Biochemist: The target is a pyridoxamine 5'-phosphate oxidase N-terminal domain-containing protein from Cellvibrionales.

Target sequence: MNDKVENYDDVTMYGLSNQKMEKLLLEQNELTFIWANKQGHPLGVTMSYIWRNGRIWCTATEQRARMKALARDPRCSVVISSAGVDAEISQSITFKGTANLHKDQETKDWFYPDFARHANSPAPTPEAFVEFLDTPMRIIIEVVPEKTISFDGGVMQNATTEALSAD

Starting binder: SEDEEALPFLKFVIQDADSMNEESTKEYAKEAMAFLHKKGYKNLTAYMNILAAQFKDEEIKEEFIKEVSEELGL

This is the structural model for those sequences.
């Protein structure tokens, strides 16, 4: 791989620690999923997700424009932020990566139950939501992170407080 | 309550839909309404109207409301 990974953290020291990144990834339920259409224009939608084994996992049915785009070009980005899970501290994670698309039963067997429990299942039970999800048209998306950019507003807030109080 | 359970499901369906292809979105929303009906949800007209609001094409919106109403007896 000869591509140079750019890391915003090289210009600031306000990145998330691995522990804080893991905490945010597990506490949040939604992300912005970003892909390029056929003309190379970036598009994004909010999707429910789970974080497992160093991968982002989400789902859509195969008719969705994003699924056709990913079959053509698997490059994508996802953004996970603290919005909705922390009212006072701004944190964010961007993963630049590639999507693997799954329809095999082995993946479905673990994904559907995990997703239904974690994504704030809306049906009477997680099992009922799995029933809705599990159709022949459904594809499971695995995003493999290749580049990470993050921001820890808590670190910035502490540093700002210290700098201002020194006066 | 029934509404507290149904609203997150409706949110998932709307976010999961592709608004650029409203005919496909209509069929997906109809599947969602059939699921709610099968599971015994009662406030189906309200849920139908929430889903209908996602359509920009008035003809598709009207078709959705008519088809769901006929299929589910609303």
């Amino acid at each position: 791989m000869n591509d140079k990974v750019e890391n915003y953290d090289d210009v600031t020291m306000y990145g998330l620690s691995n522990q804080k990144m893991e905490k945010l990834l597990l506490e949040q339920n939604e992300l912005t999923f970003i892909w390029a259409n056929k003309q190379g224009h970036p598009l994004g939608v909010t999707m429910s997700y789970i974080w497992r084994n160093g991968r982002i996992w989400c789902t859509a049915t195969e008719q969705r424009a994003r699924m056709k785009a990913l079959a053509r070009d698997p490059r994508c980005s996802v953004v996970i932020s603290s919005a909705g899970v922390d009212a006072e501290i701004s944190q964010s994670i961007t993963f630049k990566g590639t999507a693997n698309l799954h329809k095999d039963q082995e993946t479905k067997d673990w994904f559907y139950p995990d997703f239904a429990r974690h994504a704030n299942s809306p049906a009477p039970t997680p099992e009922a939501f799995v029933e809705f999800l599990d159709t022949p048209m459904r594809i499971i998306i695995e995003v493999v992170p290749e580049k990470t950019i993050s921001f820890d507003g808590g670190v910035m807030q502490n540093a700002t407080t210290e700098a201002l109080s020194a006066d | 309550s029934e509404d507290e359970e149904a609203l997150p499901f409706l949110k998932f369906v709307i976010q999961d839909a592709d608004s650029m292809n409203e005919e496909s979105t209509k069929e997906y929303a109809k599947e969602a309404m059939a699921f709610l009906h099968k599971k015994g949800y009662k406030n189906l007209t309200a849920y139908m109207n929430i889903l209908a609001a996602q359509f920009k094409d008035e003809e598709i919106k009207e078709e959705f409301i008519k088809e769901v109403s006929e299929e589910l007896g609303l």

Structural biologist: Every structure and binding outcome here is a computed prediction, not a measurement.

Biochemist: The first round puts aspartate in place of Ser19 and phenylalanine in place of Met20, binder loop residues without steady target contacts. Gain or loss?

Structural biologist: A predicted gain, making this the incumbent. Asp19 forms a salt bridge with target Arg64 and hydrogen-bonds to Ala65's backbone, while Phe20 meets target Leu43. Either pairing could help.

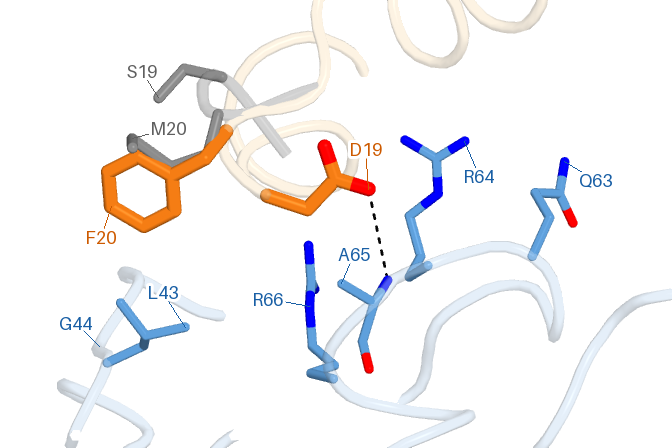
Aspartate replacing Ser19 and phenylalanine replacing Met20 near target Leu43 and Arg64, with old side chains gray, new ones orange and target residues blue. These views use one predicted model apiece and draw its polar contacts as dashes; a bond that most other predictions lack is treated as absent in the text.

Biochemist: Next, in the binder's first helix, valine in place of Phe12, which contacts target Phe115, Phe129 and Leu133, and methionine in place of Gln15, which hydrogen-bonds to target Glu30. Stronger binding?

Structural biologist: No, it is predicted to be far weaker, with no reliable pose. Valine probably underfills that hydrophobic patch, and methionine cannot replace the hydrogen bond.

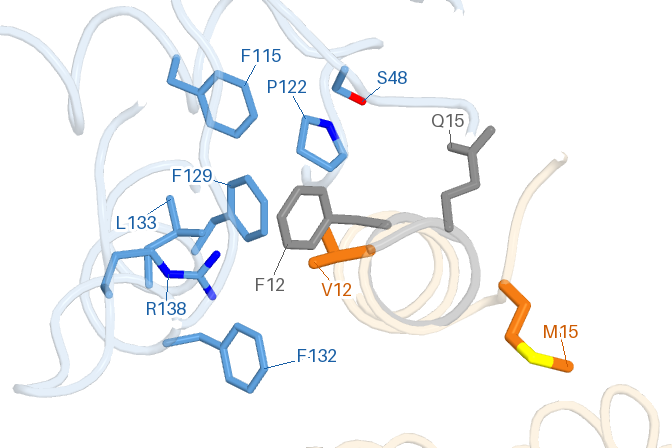
Valine replacing Phe12 and methionine replacing Gln15, overlaid on the earlier pose near target Phe115 and Phe129.

Biochemist: Take phenylalanine in place of Val13, tyrosine in place of Asp16 and leucine in place of Phe20. The originals engage target Phe132, Arg66 and Arg138, and Leu43, respectively. An improvement?

Structural biologist: No, a large predicted regression, without a credible placement. Removing the acid beside those arginines is one suspect among three edits.

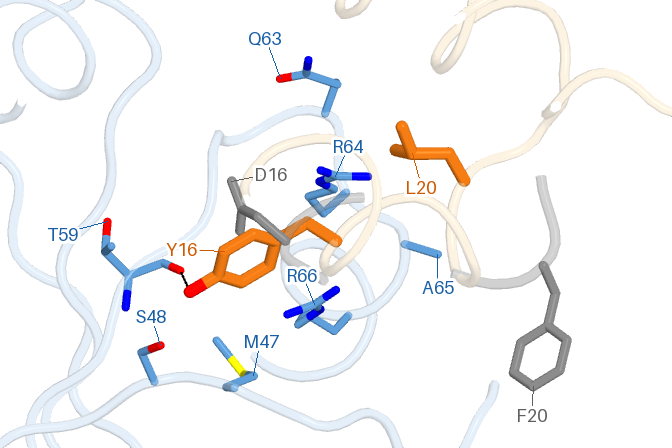
Tyrosine replacing Asp16 and leucine replacing Phe20, with target Arg64 and Arg66.

Biochemist: Now tyrosine in place of Ala17, whose backbone bonds to target Arg64, and glutamate in place of second-helix Tyr28, which touches target Phe132 and Arg138. Is the association less stable?

Structural biologist: Yes, as modelled. Tyr17 only grazes the target. Glu28 pairs with target Arg64 and Arg138, but binder Asp19 and Asp16 lose those salt bridges, so it may merely displace them while giving up aromatic packing.

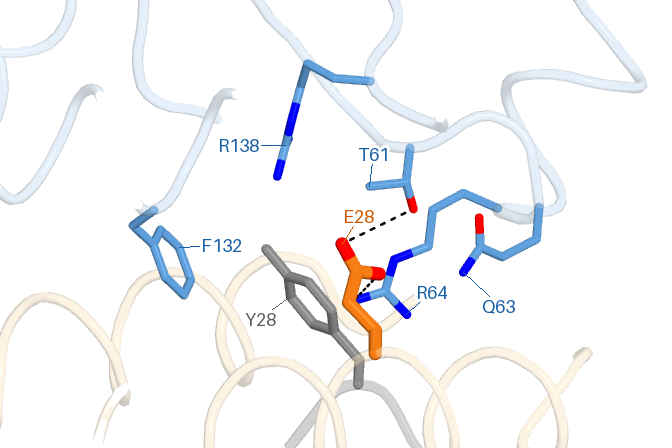
Glutamate replacing Tyr28, with target Arg64, Phe132 and Arg138.

Biochemist: Consider tyrosine in place of first-helix Phe9, which lies against target Phe129 and Phe132, with histidine in place of Gln15, target Glu30's partner. Do they reduce binding?

Structural biologist: Yes, predicted binding falls. Tyr9 trades target Phe129 for Ala123 and Pro124, and His15 rests on target Thr46. Binder Lys11 and Asp16 lose salt bridges to target Glu30 and Arg138, which may explain it.

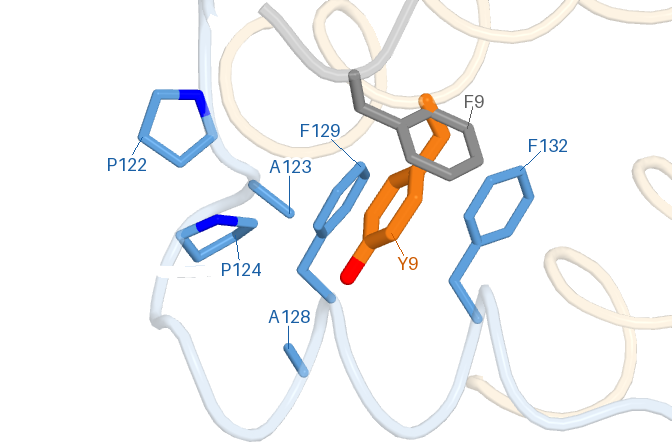
Tyrosine replacing Phe9, with target Ala123, Pro124 and Phe132.

Biochemist: Good or bad: glutamate in place of Asp19 and aspartate in place of Phe20, which hold target Arg64 and Leu43?

Structural biologist: Bad, by prediction. Glu19 switches to target Arg66, and Asp20 finds no steady partner. An acid probably suits the leucine poorly.

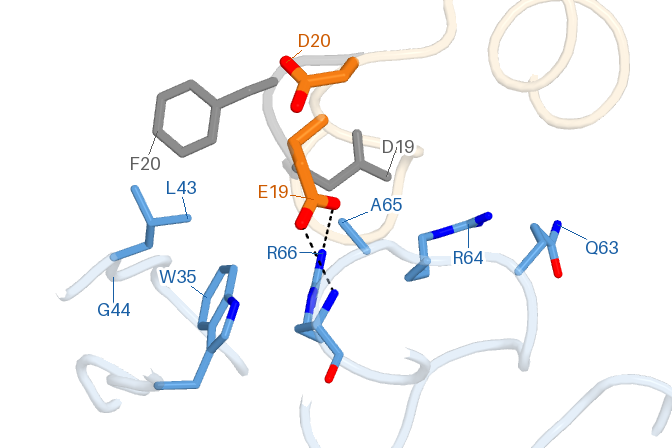
Glutamate replacing Asp19 and aspartate replacing Phe20, with target Leu43, Arg64 and Arg66.

Biochemist: Next come alanine in place of Glu4, asparagine in place of Asp18 and tryptophan in place of second-helix Lys39. Glu4 has no steady contact, Asp18 touches target Val45 and Arg66, and Lys39 pairs with target Glu131. Gain or loss?

Structural biologist: A computed gain, and the new incumbent. Ala4 stays uninvolved, Asn18 keeps the backbone bond to Arg66, and Trp39 covers target Ala123, Pro124, Ala128 and Phe132. That nonpolar burial plausibly outweighs the salt bridge, though the edit isn't isolated.

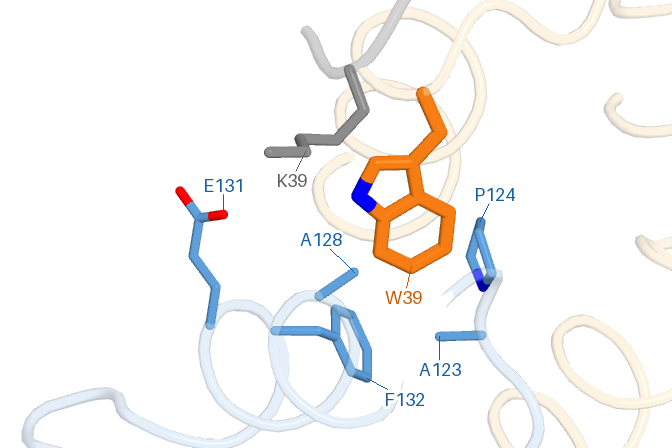
Tryptophan replacing Lys39, with target Pro124, Ala128 and Phe132.

Biochemist: What about tyrosine in place of Phe9, now against target Pro122 and Phe132, with aspartate in place of loop Asn21, which brushes target Arg64? Tighter binding?

Structural biologist: No, it is expected to be much weaker. Tyr9 keeps both neighbours but loses a backbone hydrogen bond to Pro122, and Asp21 has no steady contact. These small changes don't explain so large a drop.

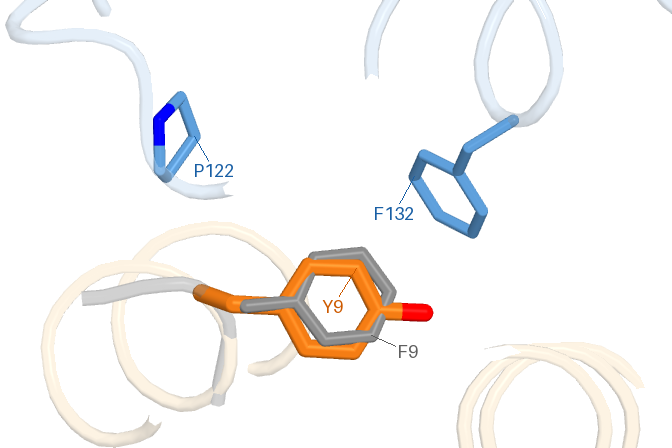
Tyrosine replacing Phe9, with target Pro122 and Phe132.

Biochemist: Then lysine in place of Asp16, paired with target Arg66 and Arg138, and threonine in place of Asp19, paired with target Arg64. Any improvement?

Structural biologist: No, a severe predicted regression, and the pose is uncertain. Removing two acids and adding a positive charge beside three arginines likely creates repulsion.

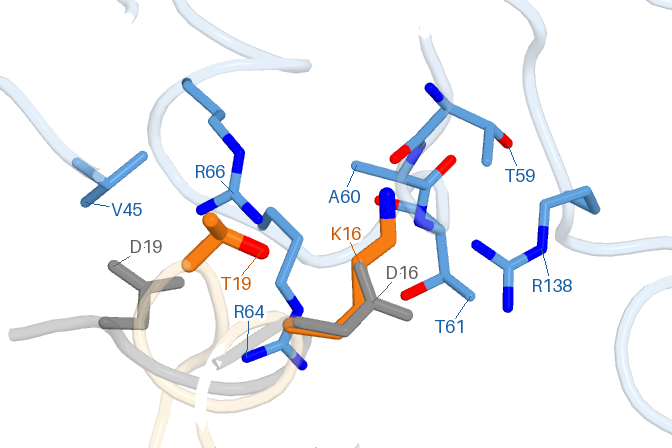
Lysine replacing Asp16 and threonine replacing Asp19, overlaid on the earlier pose near target Arg64, Arg66 and Arg138.

Biochemist: Suppose valine goes in place of both Phe9 and second-helix Phe35, which each contact target Phe132. Does that destabilize the complex?

Structural biologist: Yes, greatly in the prediction, which yields no trustworthy arrangement. Short valines probably cannot enclose Phe132 as two rings do.

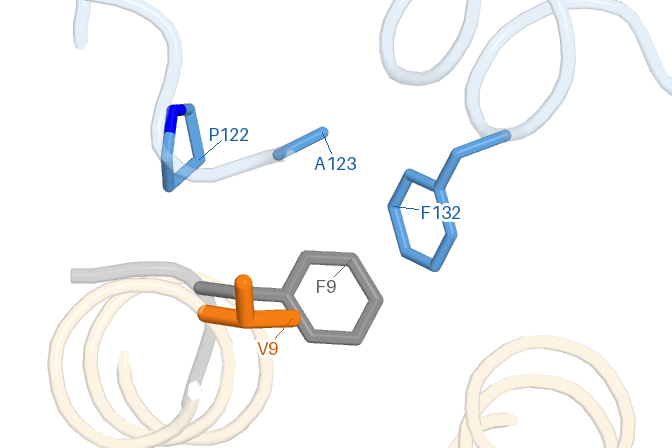
Valine replacing Phe9, with target Pro122 and Phe132.

Biochemist: This round has glutamate in place of Asp19, target Arg64's partner, and glutamine in place of Trp39, which spans target Ala123, Pro124, Ala128 and Phe132. Is binding reduced?

Structural biologist: Yes, predicted binding drops sharply and the binder shifts. Glu19 again turns to target Arg66, while Gln39 retains only Pro124. Lost nonpolar coverage is a likely contributor.

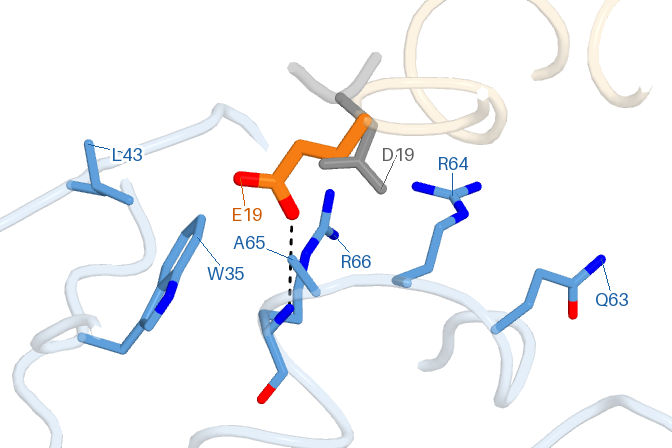
Glutamate replacing Asp19, with target Trp35, Arg64 and Arg66.

Biochemist: Good or bad: glutamine in place of loop Glu22, which lacks steady contacts, and tyrosine in place of second-helix Glu31, which skims target Phe132?

Structural biologist: Good, as computed, so it becomes the incumbent. Gln22 remains unengaged. Tyr31 lies against target Phe132 and Thr135 and hydrogen-bonds to Phe132's backbone, so its ring and hydroxyl are the likelier cause.

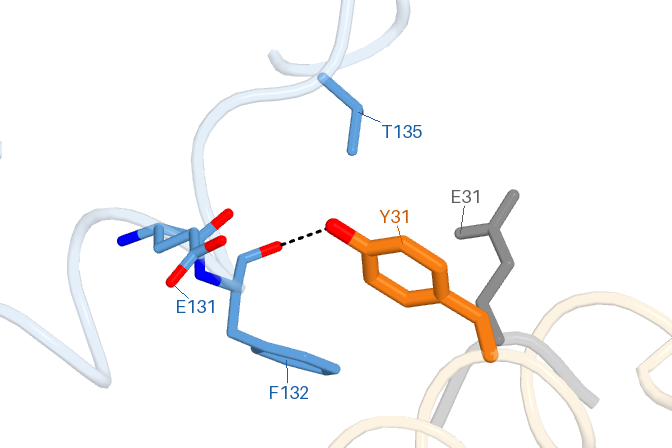
Tyrosine replacing Glu31, with target Phe132 and Thr135.

Biochemist: Now histidine in place of Lys11, methionine in place of Val13 and threonine in place of Asp19, whose target partners include Glu30, Phe132 and Arg64, respectively. Gain or loss?

Structural biologist: A heavy predicted loss, with no dependable pose. Giving up the charges behind two salt bridges could account for it.

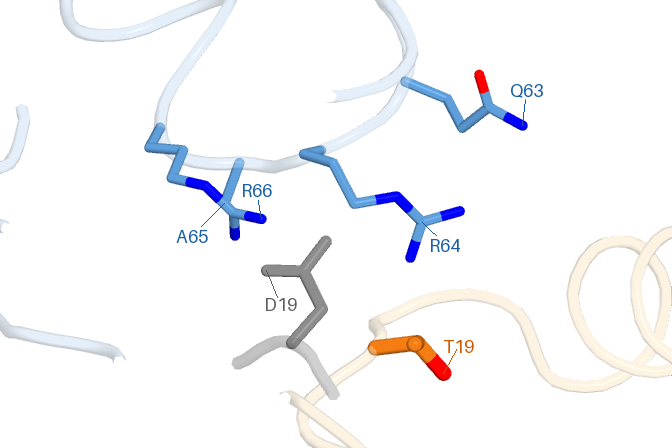
Threonine replacing Asp19, overlaid on the earlier pose near target Arg64 and Ala65.

Biochemist: How about histidine in place of Phe20, now touching target Trp35 and Leu43, and leucine in place of binder Phe35, against target Glu131 and Phe132? Stronger binding?

Structural biologist: No, far weaker as modelled. Leu35 keeps both neighbours, but His20 disengages, and binder Tyr31 loses its hydrogen bond. Either position may prefer phenylalanine's larger nonpolar surface.

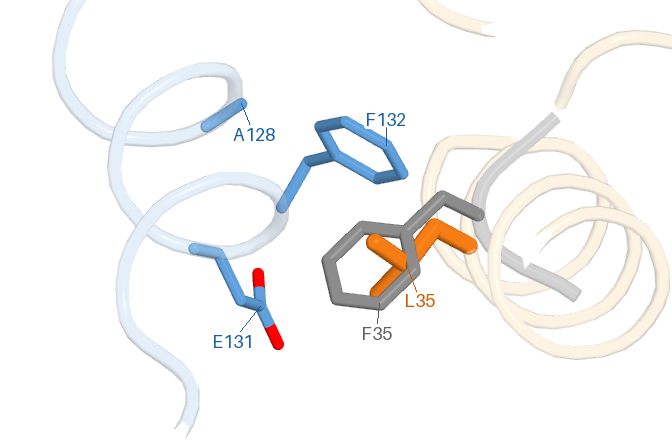
Leucine replacing Phe35, with target Glu131 and Phe132.

Biochemist: Take phenylalanine in place of both Lys11, paired with target Glu30, and Val13, beside target Phe132. An improvement?

Structural biologist: No, a major predicted regression. The binder moves, neither new ring finds steady contact, and its Phe12 leaves target Phe115, Phe129 and Phe132. Added bulk or the missing charge may unseat the helix.

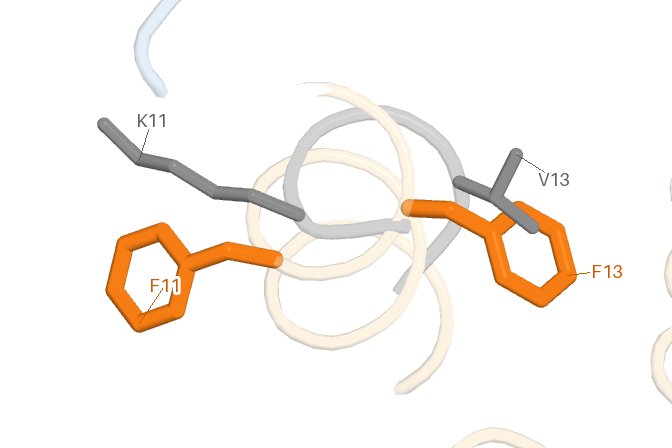
Phenylalanine replacing Lys11 and Val13, with the old binder overlaid on the new pose.

Biochemist: Next, glutamate in place of Asp16, paired with target Arg138, and lysine in place of third-helix Gln54, which has no steady contact. Is the association less stable?

Structural biologist: No, it is predicted to be more stable, and becomes the incumbent. Glu16 keeps Arg138, reaches target Ala60 and Arg64, and hydrogen-bonds to target Thr61's backbone and Arg66, although binder Asp19 loses its salt bridge. Lys54 stays uninvolved, so the longer acid probably explains the gain.

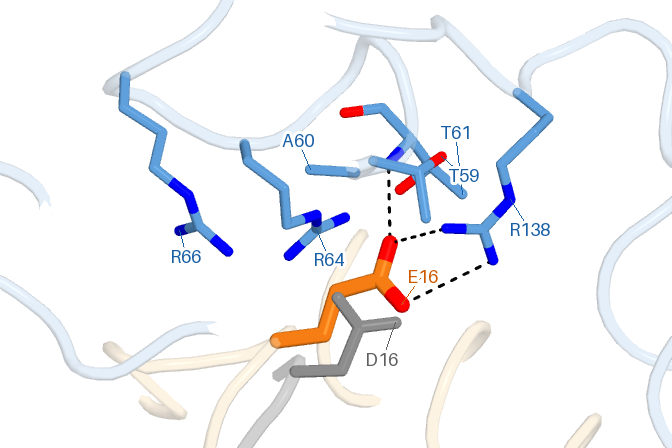
Glutamate replacing Asp16, with target Thr61, Arg64, Arg66 and Arg138.

Biochemist: Which design is best overall?

Structural biologist: That incumbent, which has a confident modelled interface and is predicted to bind far better than the start: SEDAEALPFLKFVIQEANDFNQESTKEYAKYAMAFLHKWGYKNLTAYMNILAAKFKDEEIKEEFIKEVSEELGL

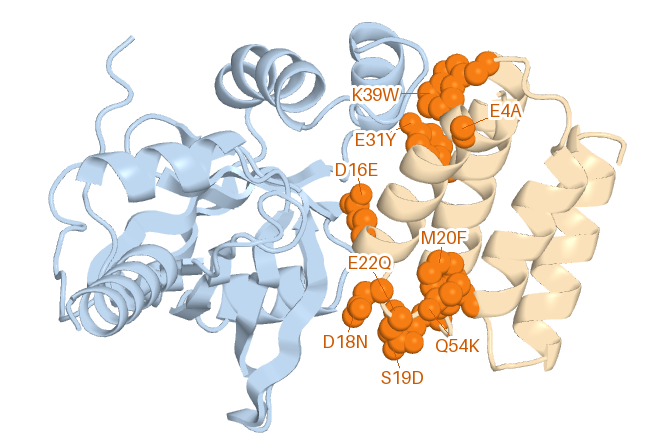
The final complex, target pale blue and binder pale orange, with side chains that differ from the start as orange spheres.

Biochemist: So what does this target want?

Structural biologist: The predictions favor aromatic binder residues around target Phe132: phenylalanine at 9, 12 and 35, tyrosine at 28 and 31, and tryptophan at 39. They favor an acid at 16, apparently best as glutamate, among the target's arginines, and retain Lys11 and Lys38 opposite target Glu30 and Glu131. Binder Asp19 and Phe20 look worth keeping, though neither is a main contact in the final model.

Since edits came in groups, the cautions are tentative: avoid shrinking the aromatics, tyrosine at 9, bulk at 13, polar residues at 20, and removing the charges at 11, 16 or 19.